# Tuning a minibinder against Cmr5

The target was Cmr5, a CRISPR type III-B/RAMP module-associated protein from Armatimonadota.

Target sequence: MKTRAQQDMELALKLVQQVAEKYPNQDDKPRKIYGGLCHSFPVLVRTCGLCQALAFLEDKATTEKSEDERADAHRLLLDHIAKIMSKEDRGSLMATVRGGSALDYLHYTRRILSVWIYFKRFAVSILKVKNAQEAQSDAGET

Starting binder: SAAEAAEVAEMRRRLRNSPEFSRQFWNAAERFFHRRYYGGEGADADADDSEEGVYRELLRLALRLLREFLRRQ

Here is the predicted structure of the unmutated complex.
Amino acid sequence: MKTRAQQDMELALKLVQQVAEKYPNQDDKPRKIYGGLCHSFPVLVRTCGLCQALAFLEDKATTEKSEDERADAHRLLLDHIAKIMSKEDRGSLMATVRGGSALDYLHYTRRILSVWIYFKRFAVSILKVKNAQEAQSDAGET
Amino acid sequence: SAAEAAEVAEMRRRLRNSPEFSRQFWNAAERFFHRRYYGGEGADADADDSEEGVYRELLRLALRLLREFLRRQ
């Protein structure tokens, strides 16, 4: 029997590995953008709340077809958030978040952010998209 | 603080209810994150890159945009 933490880590690992497989070159623009989003998303949620943070991602995922690479990264992240929420696609994700009670909304936010610890870690270790927070953690291990 | 919490609540309300404010915030936030994670050189060497530091900077930007938006009303 796996713990919740083990399940969350395995899910994040699977999803981030899919990005590395789809974009195997570290210089692939969608890979770099996705990794940056892994770092910026929890900040955006804290600033404007989950619903608005997701709306921002959805807007970028469906807008400006001439910037397909950026839209691809936003679509991937939304699809992965949908999987955290056990939803088929980003449409179902958005309907769930918009339709929930205040208590549901709090639970969705906590659920996503708890898994997100692993997304940030794997953005660094698998995608090689760095963040200054990771440097601080490494220094504290000596 | 209670005052900051009230300001944050107002900012979030305008994000829901004002397409103009929402557009201004999203444009600013996109530039903010782009500078930090994608193509911005380390132009701000004094920037706090911890998650808490990034949050505080974005929040300050958001509240400045809110105050400017409200003045124009």

All structures and binding effects here were computed, and none was measured in the lab.

## 1. V8H+R16S+Y55Q

The starting binder served as the first reference, the design to beat. V8H+R16S+Y55Q changed its V8 and R16 in helix 1, which grazed target T47 and Q52 respectively, and Y55 in helix 3, which lay against target R46 and T47.

Computed binding fell sharply. Each new side chain formed a hydrogen bond, but the binder shifted, Q55 did not pack against target T47, and binder E52 lost its salt bridge to target R46. The added bonds apparently could not repay those losses.

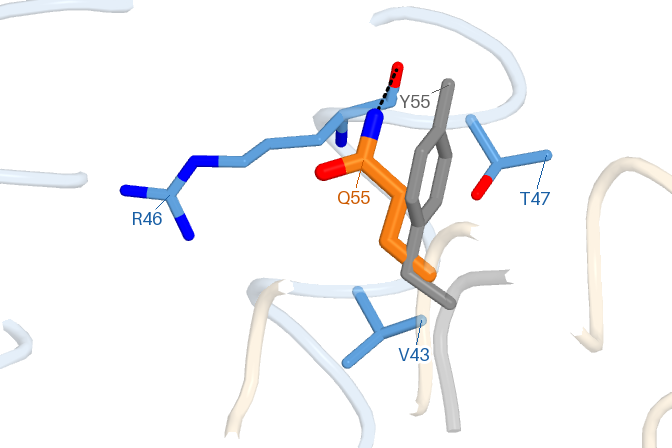
Y55Q beside target V43, R46 and T47, with the old side chain in gray, the new one in orange and target residues in blue. Each close-up shows one of several predicted models, with close polar atoms joined by dashes; a bond that most other predictions lack is treated as absent in the text.

## 2. R12W

Binder R12, in helix 1, hydrogen-bonded to the backbone of target R46 and T47 and rested on C48. R12W exchanged it for a bulky aromatic.

The variant was predicted to bind far worse. It docked differently, with W12 against target G100, S101, A102 and Y105. Arginine can donate hydrogen bonds to neighboring backbone carbonyls at once, an anchor that tryptophan probably could not reproduce.

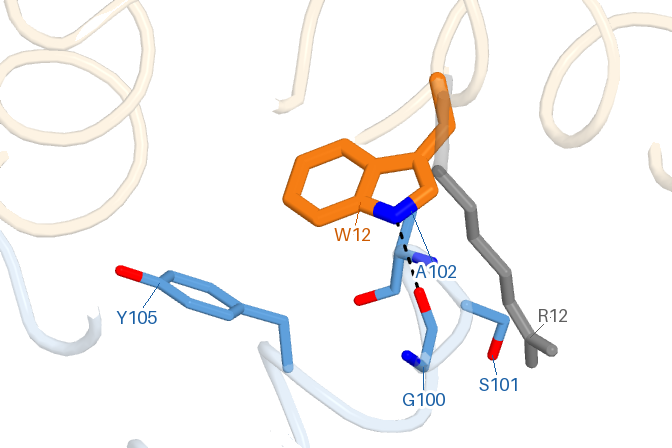
R12W near target G100, S101, A102 and Y105, with the old binder laid onto the new pose.

## 3. R13A+R16A+E30K

R13A+R16A+E30K trimmed two helix 1 arginines and reversed a charge in helix 2. Binder R13 had no lasting contact, R16 brushed target Q52, and E30 formed salt bridges with target K60 and R70.

Together the mutations were expected to hurt. The new K30 sat near target K60, suggesting charge repulsion, and the binder shifted, its W26 losing target C48 and Q52.

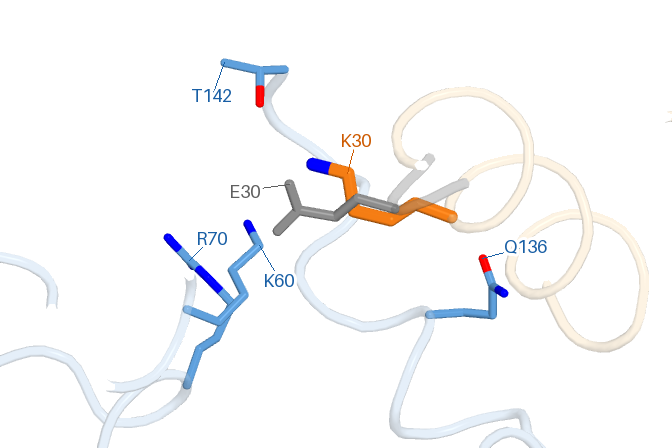
E30K with target K60 and R70.

## 4. R12L

R12L put a hydrophobic leucine in place of the binder arginine that held the backbone of target R46 and T47.

Computed binding dropped steeply, and no reliable binding arrangement emerged. Leucine's side chain cannot donate hydrogen bonds, so greasy contact with target C48 was probably not enough here.

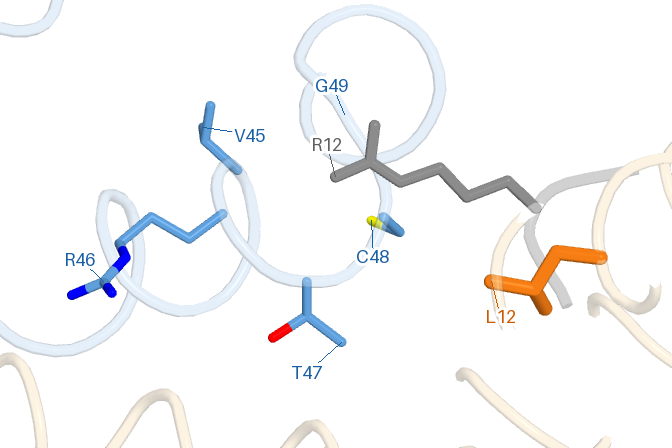
R12L overlaid on the reference pose, near target R46, T47 and C48.

## 5. F33I+Y38K+L58H

F33I+Y38K+L58H altered three packing residues. In helix 2, F33 covered target S40, V43 and L44, and Y38 met target K32, I33 and G36. In helix 3, L58 touched target V43 and T47.

This variant was predicted to bind much worse and could not be placed with confidence. Removing aromatic rings while adding polarity may have spoiled a largely hydrophobic surface.

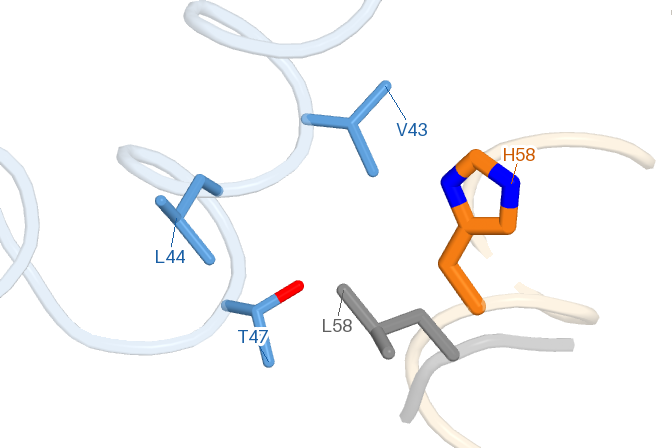
L58H overlaid on the reference pose, beside target V43, L44 and T47.

## 6. R12Q+D49S+E51M

R12Q+D49S+E51M replaced the backbone-binding arginine and two helix 3 acids. D49 had rested on target A132, while E51 touched target P42 and paired with K120.

The set was expected to hurt badly. Q12 kept the bond to target T47 but not R46, S49 made no stable contact, and M51 only skimmed target V43 and K120. The lost polar interactions offered a likely explanation.

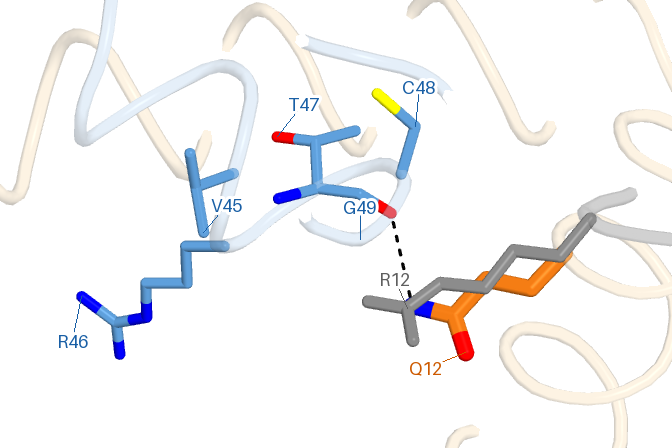
R12Q beside target R46, T47 and C48.

## 7. F25M+V54I+L58H

Binder F25 in helix 2 leaned on target T47, V54 in helix 3 on target V43, and L58 on both. F25M+V54I+L58H changed them together.

Computed binding went far down, leaving no dependable pose to inspect. Both variants containing L58H had fared poorly, hinting that histidine was too polar here, although neither isolated it.

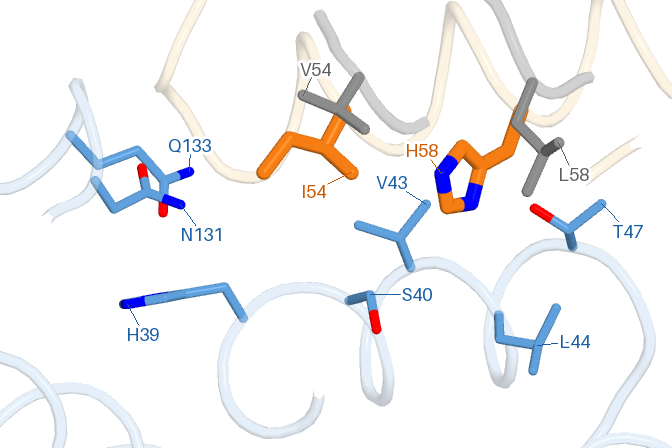
L58H and V54I overlaid on the reference pose, near target S40, V43, L44 and T47.

## 8. L58F

L58F enlarged the binder leucine that sat against target V43 and T47.

The variant was predicted to bind better and became the reference. F58 kept those contacts and also reached target L44, so the larger nonpolar side chain probably filled this patch more completely.

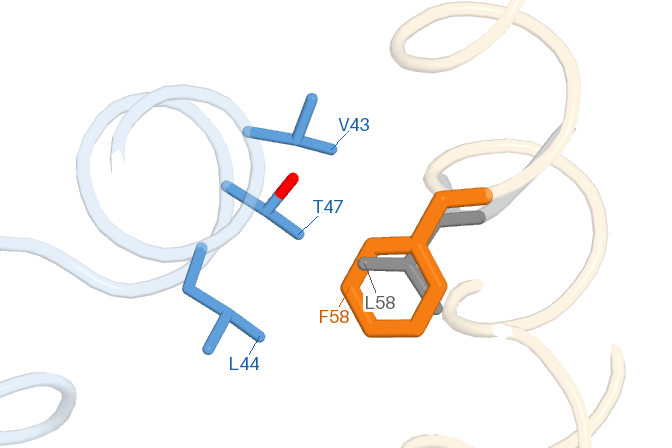
L58F against target V43, L44 and T47.

## 9. R12G+Y38L+A62M

R12G+Y38L+A62M removed the binder arginine at target R46 and T47, replaced the tyrosine bonded to target I33's backbone, and enlarged a helix 3 alanine that grazed target T47.

Computed binding fell heavily. Neither G12 nor M62 held onto the target, L38 touched target K32 instead, and binder M11 lost target T47. Giving up the backbone hydrogen bonds plausibly contributed.

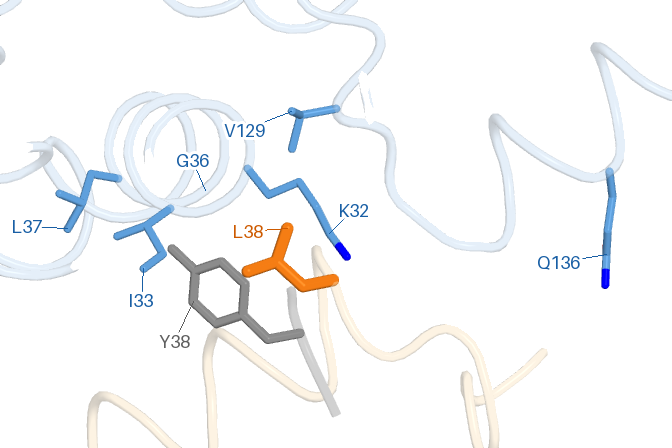
Y38L near target K32, I33 and G36.

## 10. R16F+R36V+Y37L

R16F+R36V+Y37L introduced nonpolar side chains into helices 1 and 2. R16 had brushed target Q52, R36 shared a backbone hydrogen bond with target A132, and Y37 lay across target H39, S40 and N131.

The prediction was for much worse binding, with no trustworthy pose. Leucine may have suited the tyrosine's polar surroundings poorly, but there were no contacts to check this against.

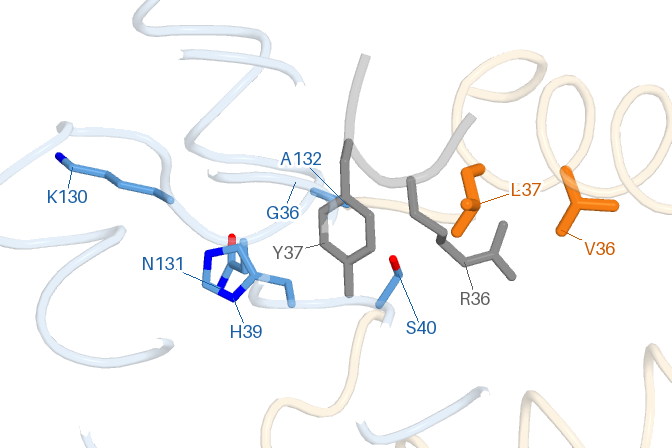
Y37L and R36V overlaid on the reference pose, near target H39, S40, N131 and A132.

## 11. W26F+R36K+A47G

W26F+R36K+A47G shrank three binder residues. W26 in helix 2 contacted target L44, C48 and F56, R36 had its backbone bond to target A132, and A47 in helix 3 had no regular partner.

Computed binding went up, and all three mutations entered the reference. F26 settled against target A55, F56 and D59, while K36 only grazed target A132 and G47 stayed out of contact. Binder L15 gained target Q52, and binder F25 gained target C48. The smaller ring may have let its neighbors fit more closely, though it was not tested alone.

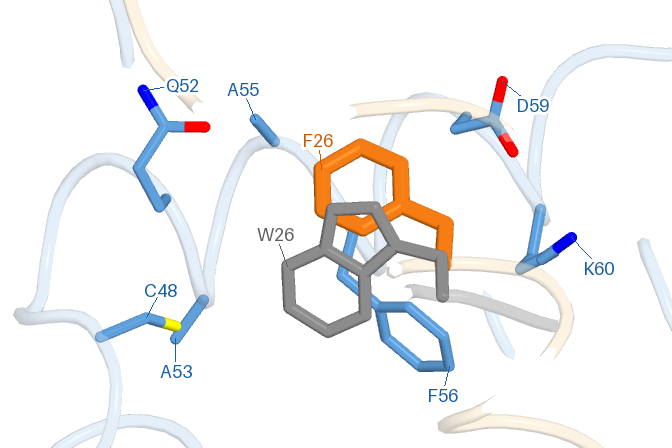
W26F among target C48, Q52, A55, F56 and D59.

## 12. F25E+K36I+D49E

Binder F25 now rested on target L44 and C48, K36 lightly met target A132, and D49 touched target Q133. F25E+K36I+D49E replaced all three.

This was expected to hurt greatly, and the binder's placement became uncertain. Burying glutamate's charge against the hydrophobic target L44 and C48 was a plausible cause.

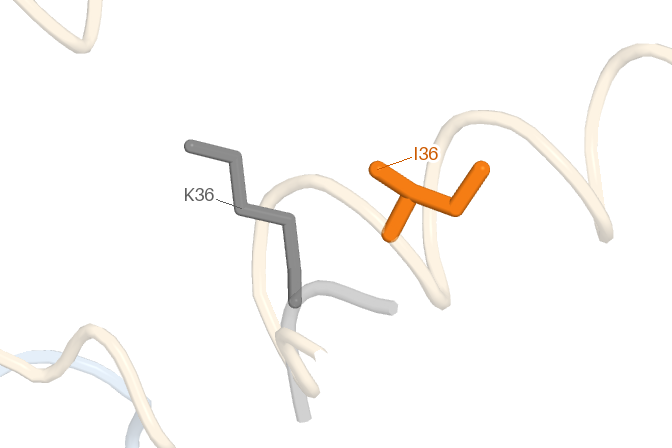
K36I overlaid on the reference pose, with no target residue near enough to draw.

## 13. R13A+F26W+G53A

R13A+F26W+G53A restored tryptophan where binder F26 met target A55, F56 and D59. Binder R13 and G53 had no persistent target contacts.

Computed binding went down. W26 packed only on target F56, binder E30 stopped packing on target K60, and neither alanine engaged the target. Binder E51 gained a salt bridge to target R46, evidently too little to compensate. The result again pointed toward phenylalanine at position 26, without isolating it.

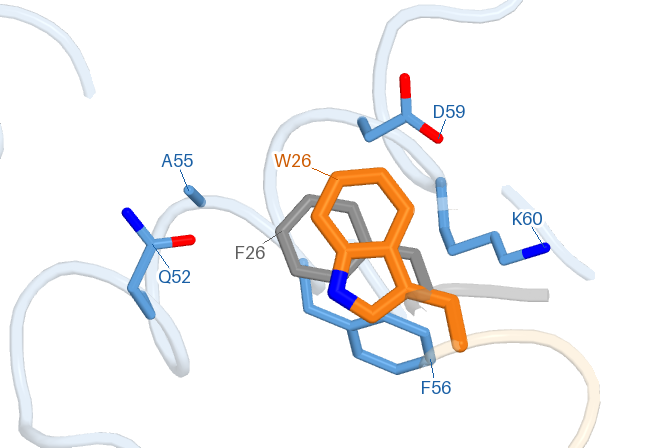
F26W beside target A55, F56 and D59.

## 14. M11L+F33G+Y55D

M11L+F33G+Y55D touched every binder helix. M11 had rested on target T47, F33 on target S40, V43 and L44, and Y55 on target V43, R46 and T47.

The variant was predicted to bind far worse and found no convincing pose. Stripping the aromatic cover from target V43 likely removed much of the central packing.

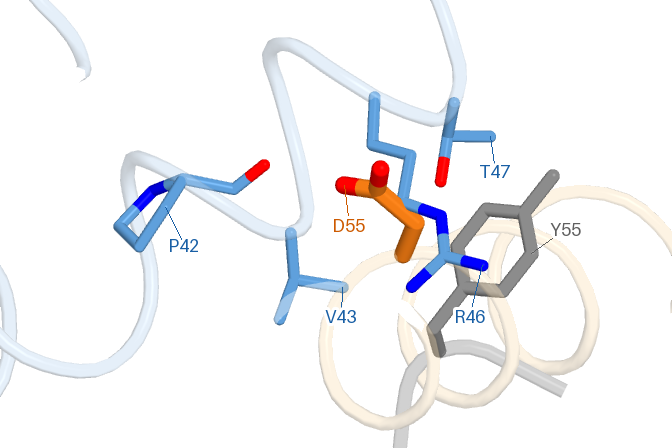
Y55D overlaid on the reference pose, near target P42, V43, R46 and T47.

## 15. S22R+E30Q+E41R

S22R+E30Q+E41R made the binder more positive. S22 in helix 2 and E41 in a loop lacked steady contacts, whereas E30 packed on target F56 and K60 and formed salt bridges with target K60 and R70.

The combination was expected to help and became the reference. Q30 kept the packing without the salt bridges, R22 brushed target Q52, and R41 remained unengaged. Those bridges were apparently dispensable, but the contacts did not explain the gain.

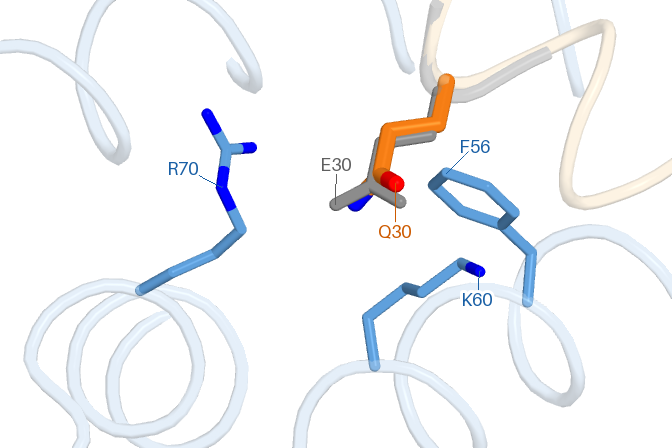
E30Q with target F56, K60 and R70.

## 16. R22S+Q30Y+Y55V

R22S+Q30Y+Y55V reverted the arginine near target Q52, enlarged the glutamine on target F56 and K60, and shortened the tyrosine spanning target V43, R46 and T47.

Computed binding sank substantially. Y30 added a hydrogen bond to target H74, but V55 and binder M11 lost target T47, and binder N27 lost its bond to target K60. Thinner packing around target T47 may have outweighed the additions.

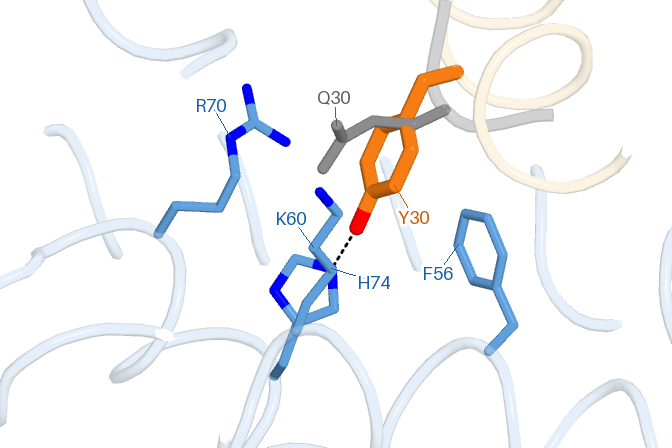
Q30Y among target F56, K60, R70 and H74.

## 17. K36P+R41D+V54L

K36P+R41D+V54L changed a helix 2 lysine that skimmed target A132, an unengaged loop arginine, and the helix 3 valine on target V43.

This variant was predicted to bind worse. L54 still met target V43, P36 grazed target Q136, and D41 found no partner. The binder shifted, with Y37 losing target H39 and S40, and Y38 losing target K32. Proline may have distorted the helix just before these tyrosines.

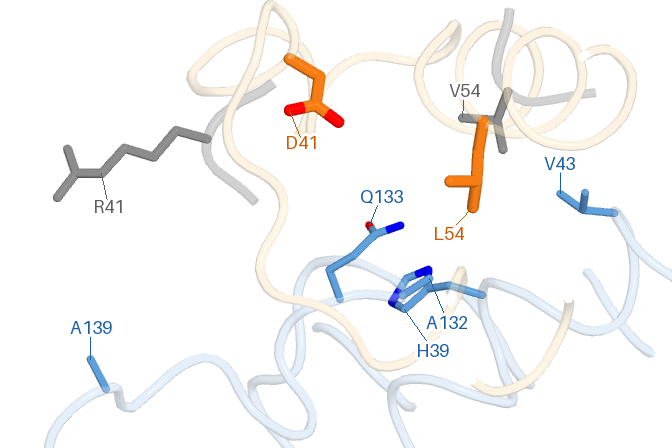
V54L and R41D with target H39, V43, A132 and Q133.

## 18. A29H+A43Y+Y55Q

A29H+A43Y+Y55Q replaced helix 2's A29, in light contact with target L44 and F56, the loop's A43 on target Q133, and Y55 on target V43, R46 and T47.

Computed binding declined sharply. H29 packed on target L44 and Q55 hydrogen-bonded to target T47, but Y43 made no lasting contact. The binder moved, its F26 leaving target A55 and D59. Crowding or the missing tyrosine ring could have been responsible.

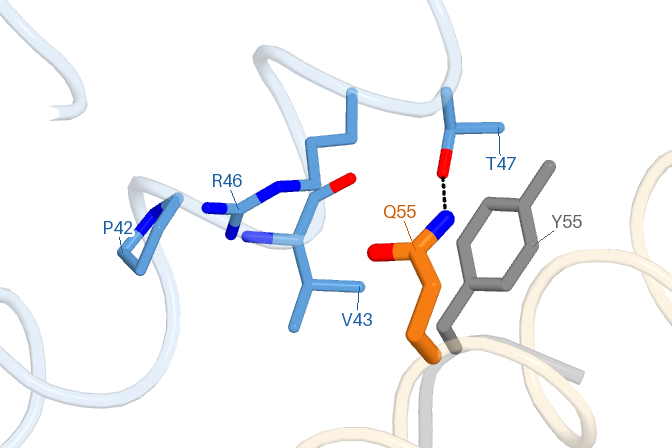
Y55Q beside target P42, V43, R46 and T47.

## The resulting design

Variant 15 was the best overall. It carried S22R+W26F+E30Q+R36K+E41R+A47G+L58F and was predicted to bind far better than the start, with a confidently modeled interface.

Final binder: SAAEAAEVAEMRRRLRNSPEFRRQFFNAAQRFFHRKYYGGRGADADGDDSEEGVYREFLRLALRLLREFLRRQ

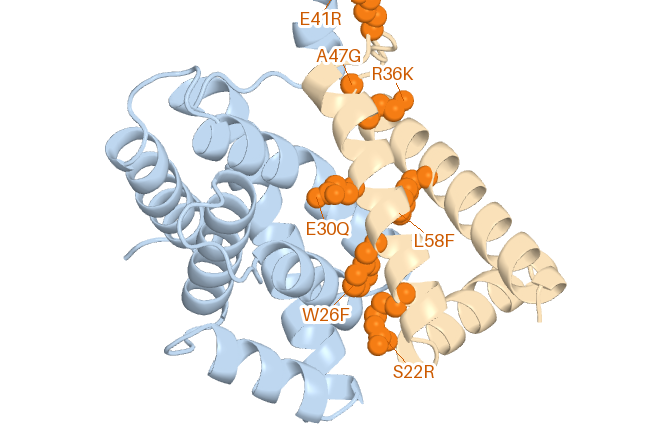
The final complex, with the target in pale blue, the binder in pale orange and side chains that differ from the start as orange spheres.

## What Cmr5 wants from a binder

The predictions favored aromatic packing around target V43, L44, T47 and C48, supplied by binder F25, F33, Y55 and F58, alongside an arginine at position 12 to grip the backbone of target R46 and T47. The evidence was cleanest for R12 and F58, whose positions were tested by single mutations.

Around that core, the favored binder had phenylalanine at 26 and glutamine at 30 against target F56, tyrosines at 37 and 38 along the target helix from K32 to S40, and glutamates at 51 and 52 paired with target K120 and R46. These preferences were less certain, resting on combined mutations or on contacts alone.

The predictions argued against replacing R12 and, more tentatively, against shrinking F33 or Y55, putting polar residues at 25 or 58, facing target K60 with lysine, or placing proline at 36. New hydrogen bonds did not rescue computed binding in variants that gave up established packing.